Designing a minibinder against General stress protein 26

How can a small helical protein hold a site that mixes greasy side chains with charged and polar ones? The target here, bacterial General stress protein 26, offers tryptophan, valine and alanine close to glutamate, arginine and serine. A binder must cover the nonpolar surface without leaving polar groups buried and unpaired.

Target sequence: MVADTRQTLEKLLHSFSTAMLVTRSVDGTLRSRPMAIARVDQTDDVWFVTDIESGKVDEIDSDPVVNVALQNGSQYVSLSGTAAIIQDRMLLEEMWQEAWRVWFPKGKDDPNISLLRVRTIEGEYWDNSGQQGLKYLFEAGKAYLTGTRPAIDEDVHQKVDLR

Starting binder, 87 residues: MLSRSERRRRRRRRRRRRRNGDPDDDAFEFETAMAIMNARNNPAALRLLLRRFSQAPRRGRRGGLSRRQRRILEIALEVLRRLLRRQ

This is the structural model for those sequences.
């Protein structure tokens, strides 16, 4: 029972295709953009494909602290961690997906392709899917009619230490 | 870690790219790639995308696709055909 939250987070992560990657700009502001998820590995690190020429690479080189936000209609995840730019040709070829050819028409040999690994330190998730999602909608409707706040239990929201 | 000379080359290339990039074309590129990524293990979804991308209108001045968007679709069609052959 105690390990269920980490396993739940791991399963949630595999259900996403995109994430918002949040980086710190050199001027101190936060910037974010959508990123295609290349892999979620067994340590819950999240990998992205990126163009080495993009501005986010400079930001990560300057300050590797990042956040990764994931959302679909009823599930949300926030990952806190550190990012690294990984230029490893063998690993890139292993991870290569043909859909990326839209971004990199030269294919897997394009010199501008780089991997971006986020080593996750802490994760937080909100999961309103399934029966828990149905329960939440009912409680929200009841709260609206009665002027009270909806009841939300632990199975909907959890924090996970990923160290 | 990027070297100093590599950082300078990247700054120069970003300046040139920004002057030549069109945000609508960049968004179209990302959305097209992600639609294919989301469908990659679903042959029915891939066939649907193939039909939709093959029938994308070659629009006139008001609602048509840009030249770059058409090139993106041409690449996407080839990618979709490759993915369907693996199914």
């Amino acid at each position: 029972m105690v390990a269920d939250t980490r396993q739940t987070l791991e399963k949630l992560l595999h259900s996403f295709s995109t994430a918002m990657l949040v980086t710190r700009s050199v001027d101190g502001t936060l910037r974010s953009r959508p990123m295609a998820i290349a892999r979620v590995d067994q340590t819950d690190d999240v990998w992205f494909v990126t163009d080495i020429e993009s501005g986010k690479v400079d930001e990560i080189d300057s300050d590797p602290v990042v956040n990764v936000a994931l959302q679909n209609g009823s599930q949300y995840v926030s990952l806190s961690g550190t990012a690294a730019i990984i230029q490893d040709r063998m690993l890139l070829e292993e991870m290569w997906q043909e859909a990326w050819r839209v971004w990199f028409p030269k294919g897997k040999d394009d010199p501008n392709i780089s991997l971006l690994r986020v080593r996750t330190i802490e994760g937080e998730y909100w999961d309103n899917s399934g029966q828990q999602g149905l329960k939440y909608l009912f409680e929200a409707g009841k709260a609206y009619l009665t002027g009270t706040r909806p009841a939300i239990d632990e199975d909907v929201h959890q924090k996970v230490d990923l160290r | 870690m990027l070297s100093r000379s590599e950082r300078r080359r990247r700054r120069r290339r970003r300046r040139r790219r920004r002057r030549n990039g069109d945000p609508d074309d960049d968004a179209f590129e990302f959305e097209t790639a992600m639609a294919i990524m989301n469908a990659r293990n679903n042959p029915a979804a891939l066939r649907l995308l193939l039909r939709r991308f093959s029938q994308a209108p070659r629009r006139g001045r008001r609602g048509g696709l840009s030249r770059r968007q058409r090139r993106i679709l041409e690449i996407a069609l080839e990618v979709l055909r490759r993915l369907l052959r693996r199914q």

At the start, the binder's helix 2 lies against the target's Gln97 to Trp103 stretch and neighbouring strands. Helix 4 meets the target from Glu98 to Pro105, while arginines in helix 1 reach acidic target residues from Asp51 to Asp61. Each design alters the current lead, initially this binder, and is compared with it. Nothing here is measured: all structures and binding effects are a model's predictions.

1. Problem: What does M34Y/M37A, in the binder's helix 2, do? Solution: Computed binding goes down. In the current lead, Met34 rests against the target's Thr18, Ala36 and Trp103, and Met37 against its Gln97, Ala99 and Trp100. The model cannot place the variant reliably. A rigid tyrosine may fit poorly, or alanine may leave a gap, but the two effects cannot be separated.

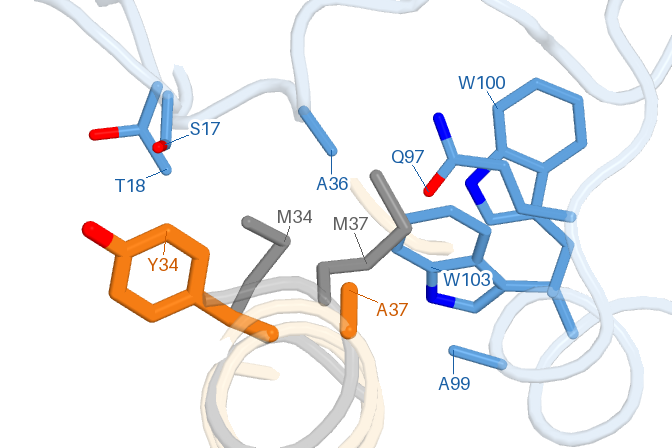
M34Y/M37A near the target's Thr18, Ala36, Ala99 and Trp103, with old side chains gray, new ones orange and target residues blue. Only one of the repeated predictions is pictured each time, with dashes for its possible hydrogen bonds; the text goes by what most predictions agree on, which may be fewer bonds.

2. Problem: How does R40T, further along helix 2, fare? Solution: The design is less likely to bind, by the model. Arg40 forms a hydrogen bond with the target's Gln97, and with threonine the binder's placement becomes uncertain. The shorter side chain probably cannot reach that partner.

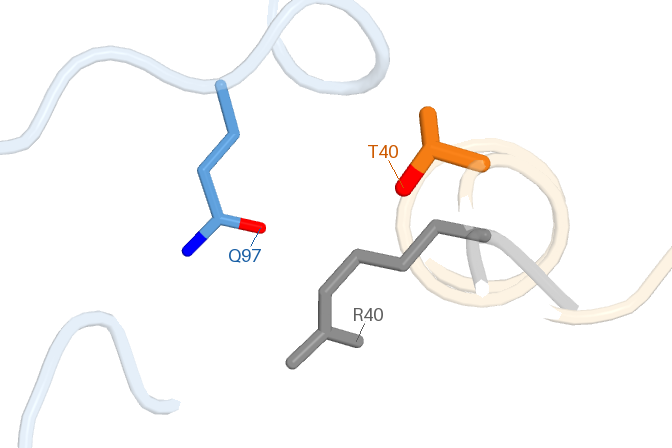
R40T laid onto the earlier design's pose, beside the target's Gln97.

3. Problem: What follows when E29Q turns an acid in helix 2 into an amide? Solution: Computed binding goes up sharply. Glu29 lies against the target's Trp103; Gln29 keeps that contact, touches Val102 and hydrogen-bonds to the Val102 backbone. The likely reason is that an amide can donate to a backbone carbonyl, which a carboxylate cannot, and is also easier to bury. Nearby packing adjusts, and helix 1 loses some contact. This design becomes the current lead.

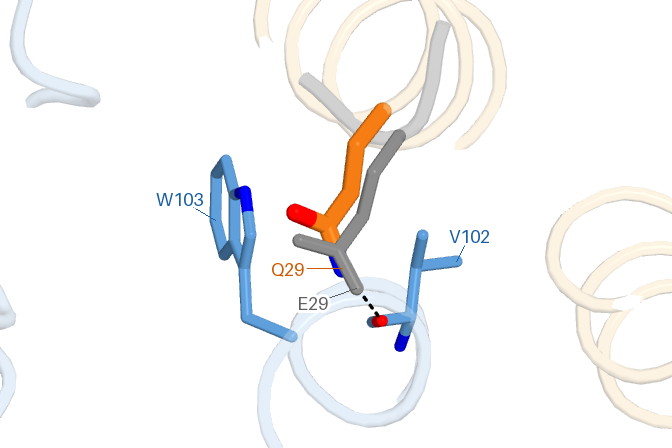
E29Q with the target's Val102 and Trp103.

4. Problem: What is the effect of N38L in helix 2? Solution: By the model, this design is far less likely to bind. Asn38 hydrogen-bonds to the target's Ser17, and the leucine variant has no dependable placement. Although similar in size, leucine offers no polar group, so it plausibly leaves the serine without a partner.

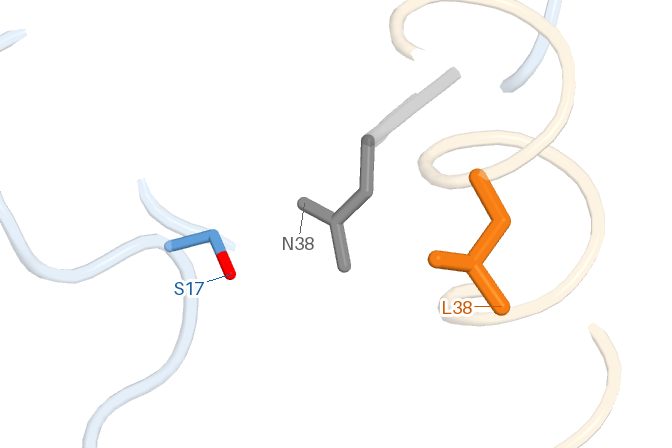
N38L laid onto the earlier design's pose, next to the target's Ser17.

5. Problem: How does F30L/I75H, spanning helices 2 and 4, compare? Solution: Computed binding drops. Phe30 covers the target's Thr18, Pro34, Met35 and Trp103, whereas Leu30 reaches only Pro34. Ile75 leans on the target's Arg101 and Pro105; His75 keeps Pro105 and hydrogen-bonds to the Arg101 backbone. The lost aromatic surface may outweigh the new bond, though neither substitution is isolated here.

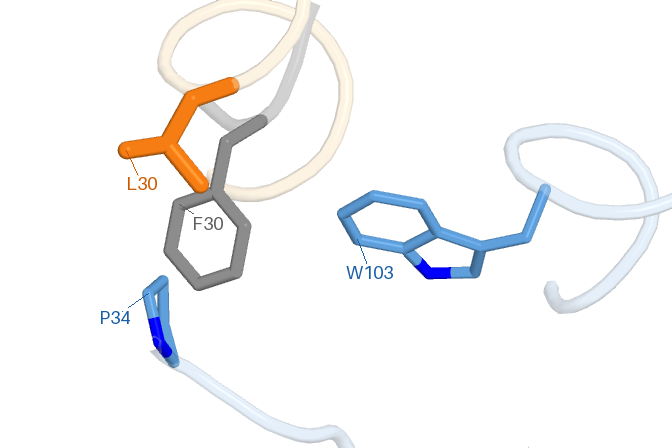
F30L near the target's Pro34 and Trp103, with the old binder laid onto the new pose.

6. Problem: What comes of R11L/I36A, in helices 1 and 2? Solution: Computed binding goes down steeply. Arg11 has no lasting partner on the target, while Ile36 sits against the target's Ala99. The variant's position is uncertain. Shortening Ile36 is the likelier cause because it removes packing surface, but Leu11 could contribute.

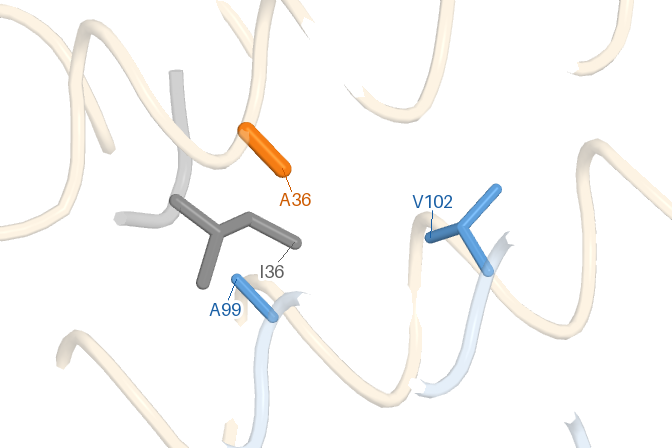
I36A beside the target's Ala99 and Val102.

7. Problem: And I36Y, made on its own? Solution: The model finds it much less likely to bind. Tyrosine replaces the isoleucine facing the target's Ala99, and again no trustworthy arrangement emerges. Together with design 6, this suggests a space suited to a medium-sized aliphatic side chain.

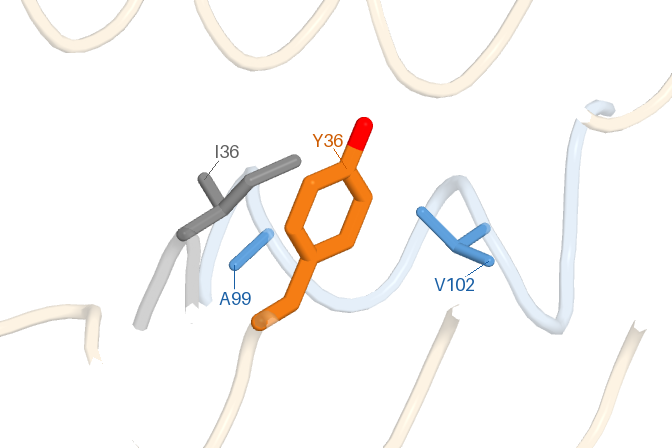
I36Y beside the target's Ala99 and Val102.

8. Problem: What happens with R14K in helix 1? Solution: Computed binding is essentially unchanged, and the current lead stays. Arg14 forms a salt bridge with the target's Asp58, while Lys14 keeps the charge but finds no regular partner. The bridge seems to add little, as is common for ion pairs exposed to water.

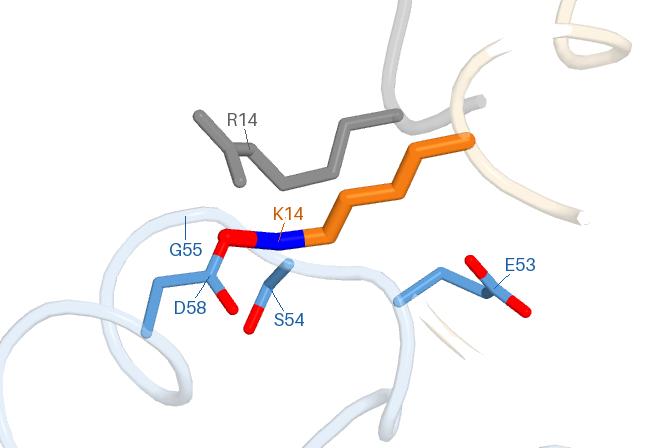
R14K near the target's Glu53, Ser54, Gly55 and Asp58.

9. Problem: How does F30A in helix 2 turn out? Solution: Binding is less likely, by the model. Of the target patch under Phe30, alanine only grazes Trp103. The binder moves, and Asn38 loses its hydrogen bond to the target's Ser17. This single substitution supports the reading of design 5: the ring appears to fill space and help seat the helix.

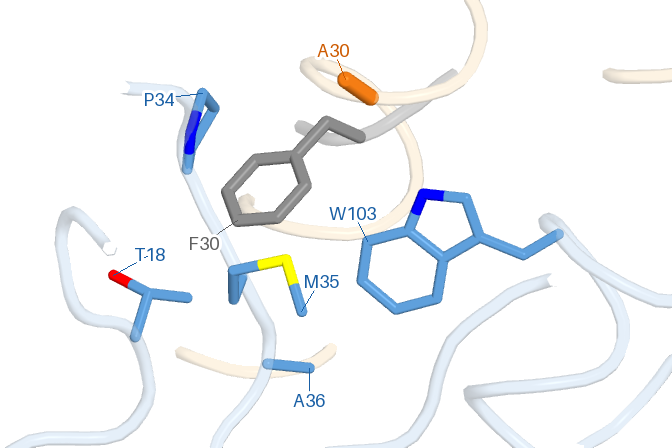
F30A with the target's Thr18, Pro34, Met35, Ala36 and Trp103.

10. Problem: What if R14A removes the charge at binder position 14? Solution: Computed binding stays about level. The salt bridge to the target's Asp58 disappears, and alanine makes no consistent contact. Neither the bridge nor the charge seems necessary here. The substitution is not kept.

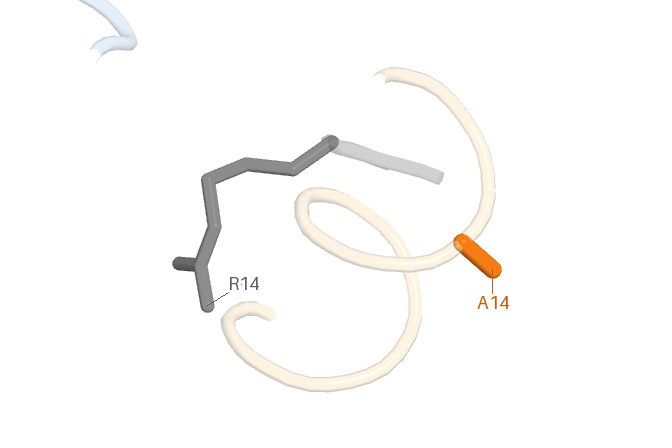
R14A with the old binder laid onto the new pose, and no target residue close enough to draw.

11. Problem: What does R11Q do in helix 1? Solution: The design is about as likely to bind, by the model, and the current lead stands. Neither arginine nor glutamine holds on to the target. That points further toward I36A in design 6, although glutamine cannot fully stand in for leucine.

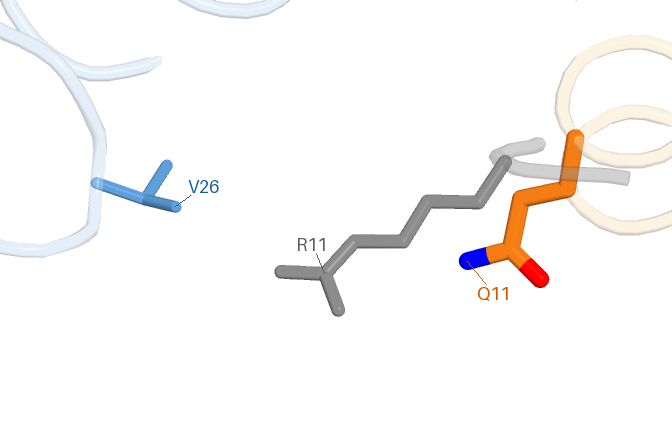
R11Q near the target's Val26.

12. Problem: What results from A33V in helix 2? Solution: Computed binding goes up. Ala33 touches the target's Val102 and Trp103; valine retains both and adds Ala99. The binder's Ile75 also gains contact with Val102. The extra methyl groups probably fill spare room in this nonpolar patch. This design is now the current lead.

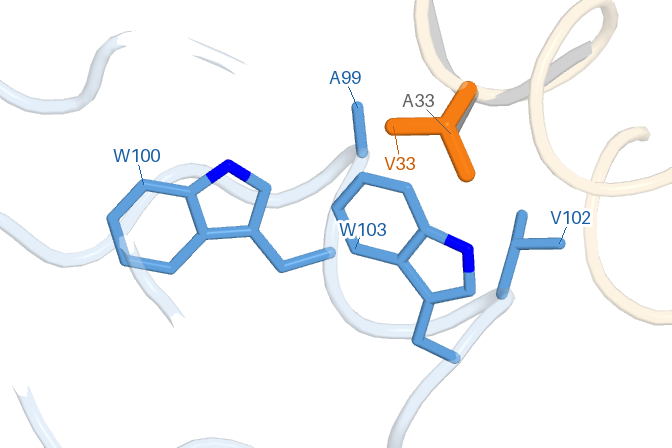
A33V among the target's Ala99, Trp100, Val102 and Trp103.

13. Problem: How does M34E/I75D, with acids in helices 2 and 4, perform? Solution: Computed binding falls a long way. Met34 contacts the target's Ser17 and Ala36, but Glu34 merely brushes Ser17 and Thr18. Ile75 meets the target's Arg101, Val102 and Pro105, while Asp75 keeps only Pro105. The bond from Asn38 to the target's Ser17 also goes. Trading nonpolar packing for unpaired charge is probably costly, though each substitution's share is unknown.

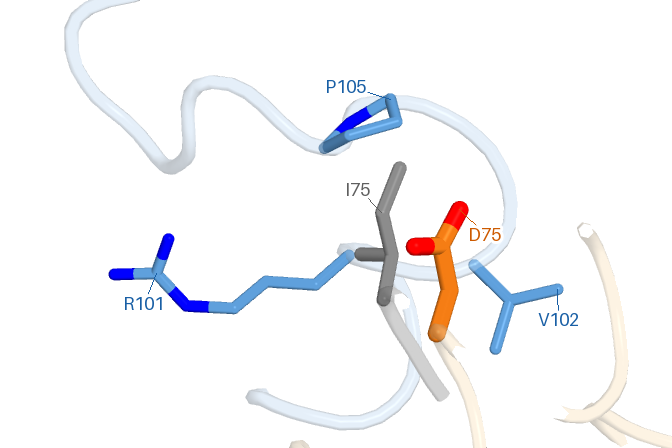
I75D by the target's Arg101, Val102 and Pro105.

14. Problem: What about Q29V in helix 2? Solution: It is less likely to bind, by the model. Valine cannot make glutamine's hydrogen bond to the target's Val102 backbone and only skims Val102 and Trp103. A new salt bridge from the binder's Asp24 to the target's Lys56 does not make up the difference. Position 29 thus seems to need reach and a donor, beyond simply being uncharged.

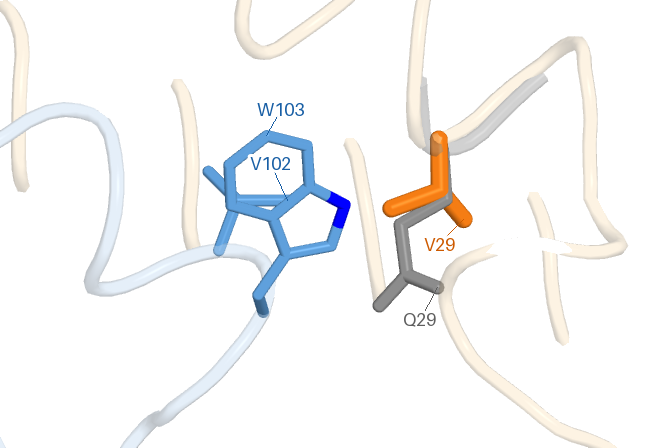
Q29V with the target's Val102 and Trp103.

15. Problem: What does M37N/R82N, in helices 2 and 4, bring? Solution: Computed binding rises. Met37 by now makes only glancing contacts, whereas Asn37 settles against the target's Gln97 and Ala99. Arg82 forms a salt bridge with the target's Glu98 but also presses against its positive Arg101; neutral Asn82 hydrogen-bonds to Glu98. A closer fit, relief of repulsion or both could explain the gain. Both substitutions pass into the current lead.

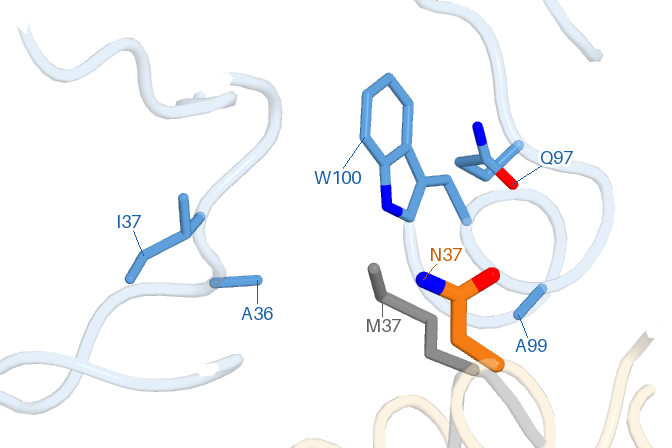
M37N near the target's Ala36, Ile37, Gln97, Ala99 and Trp100.

16. Problem: What is the effect of V33I, one carbon more in helix 2? Solution: By the model, binding becomes far less likely. Isoleucine meets the same target residues as valine, Ala99, Val102 and Trp103, so the contacts alone do not explain the loss. The binder is displaced, however, suggesting that valine already fills the available room.

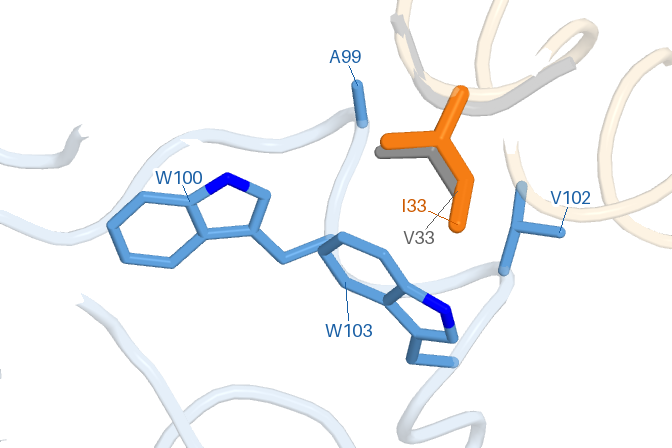
V33I among the target's Ala99, Trp100, Val102 and Trp103.

17. Problem: How does A76K in helix 4 fare? Solution: Computed binding goes down. Ala76 scarcely reaches the target's Val102, while lysine lies against it. The binder repositions, and Gln29 loses both its bond to the target's Val102 backbone and its contact with Trp103. The long, charged side chain appears to gain contact at the expense of more useful interactions.

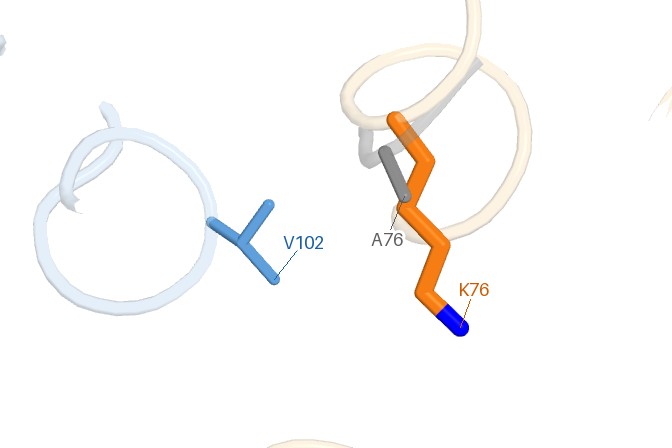
A76K beside the target's Val102.

The best design overall is design 15, carrying E29Q/A33V/M37N/R82N. Its computed binding is far above that of the starting binder, and the model is confident in its interface.

Final sequence: MLSRSERRRRRRRRRRRRRNGDPDDDAFQFETVMAINNARNNPAALRLLLRRFSQAPRRGRRGGLSRRQRRILEIALEVLRNLLRRQ

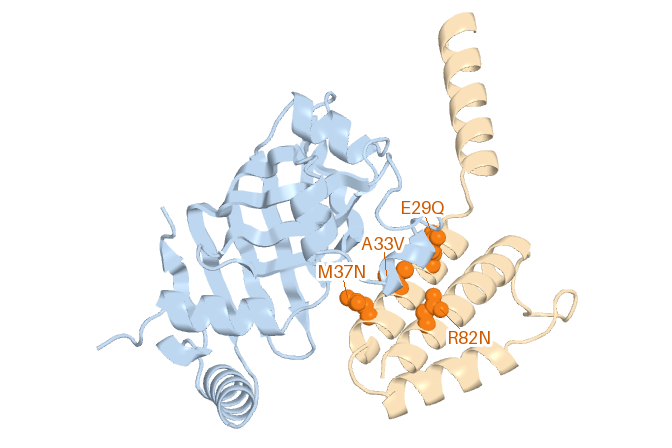
The final complex, with the target pale blue, the binder pale orange and the side chains that differ from the start as orange spheres.

What does this target want from a binder? The predictions favor closely fitted nonpolar side chains on helix 2: an aromatic ring at 30 over the target's Pro34 and Trp103, valine at 33 against its Ala99, Val102 and Trp103, and isoleucine at 36 against its Ala99. They also support keeping Met34 and, on helix 4, Ile75, although these change only in paired substitutions.

Around this core, the predictions favor polar groups that reach a partner: Gln29 for the target's Val102 backbone and Arg40 for its Gln97. Asn38 is worth keeping too, even though its bond to the target's Ser17 is not among the final contacts. Asn37 and Asn82 are favored as a pair. Helix 4 completes the interface, with Val79, Asn82, Leu83 and Arg86 around the target's Glu98, while the helix 1 arginines at 11 and 14 appear dispensable.

The predictions argue against shrinking the binder's Phe30, putting leucine at 38, or adding acids together at 34 and 75. They also discourage extra bulk where space seems tight, as with isoleucine at 33, tyrosine at 36 and lysine at 76.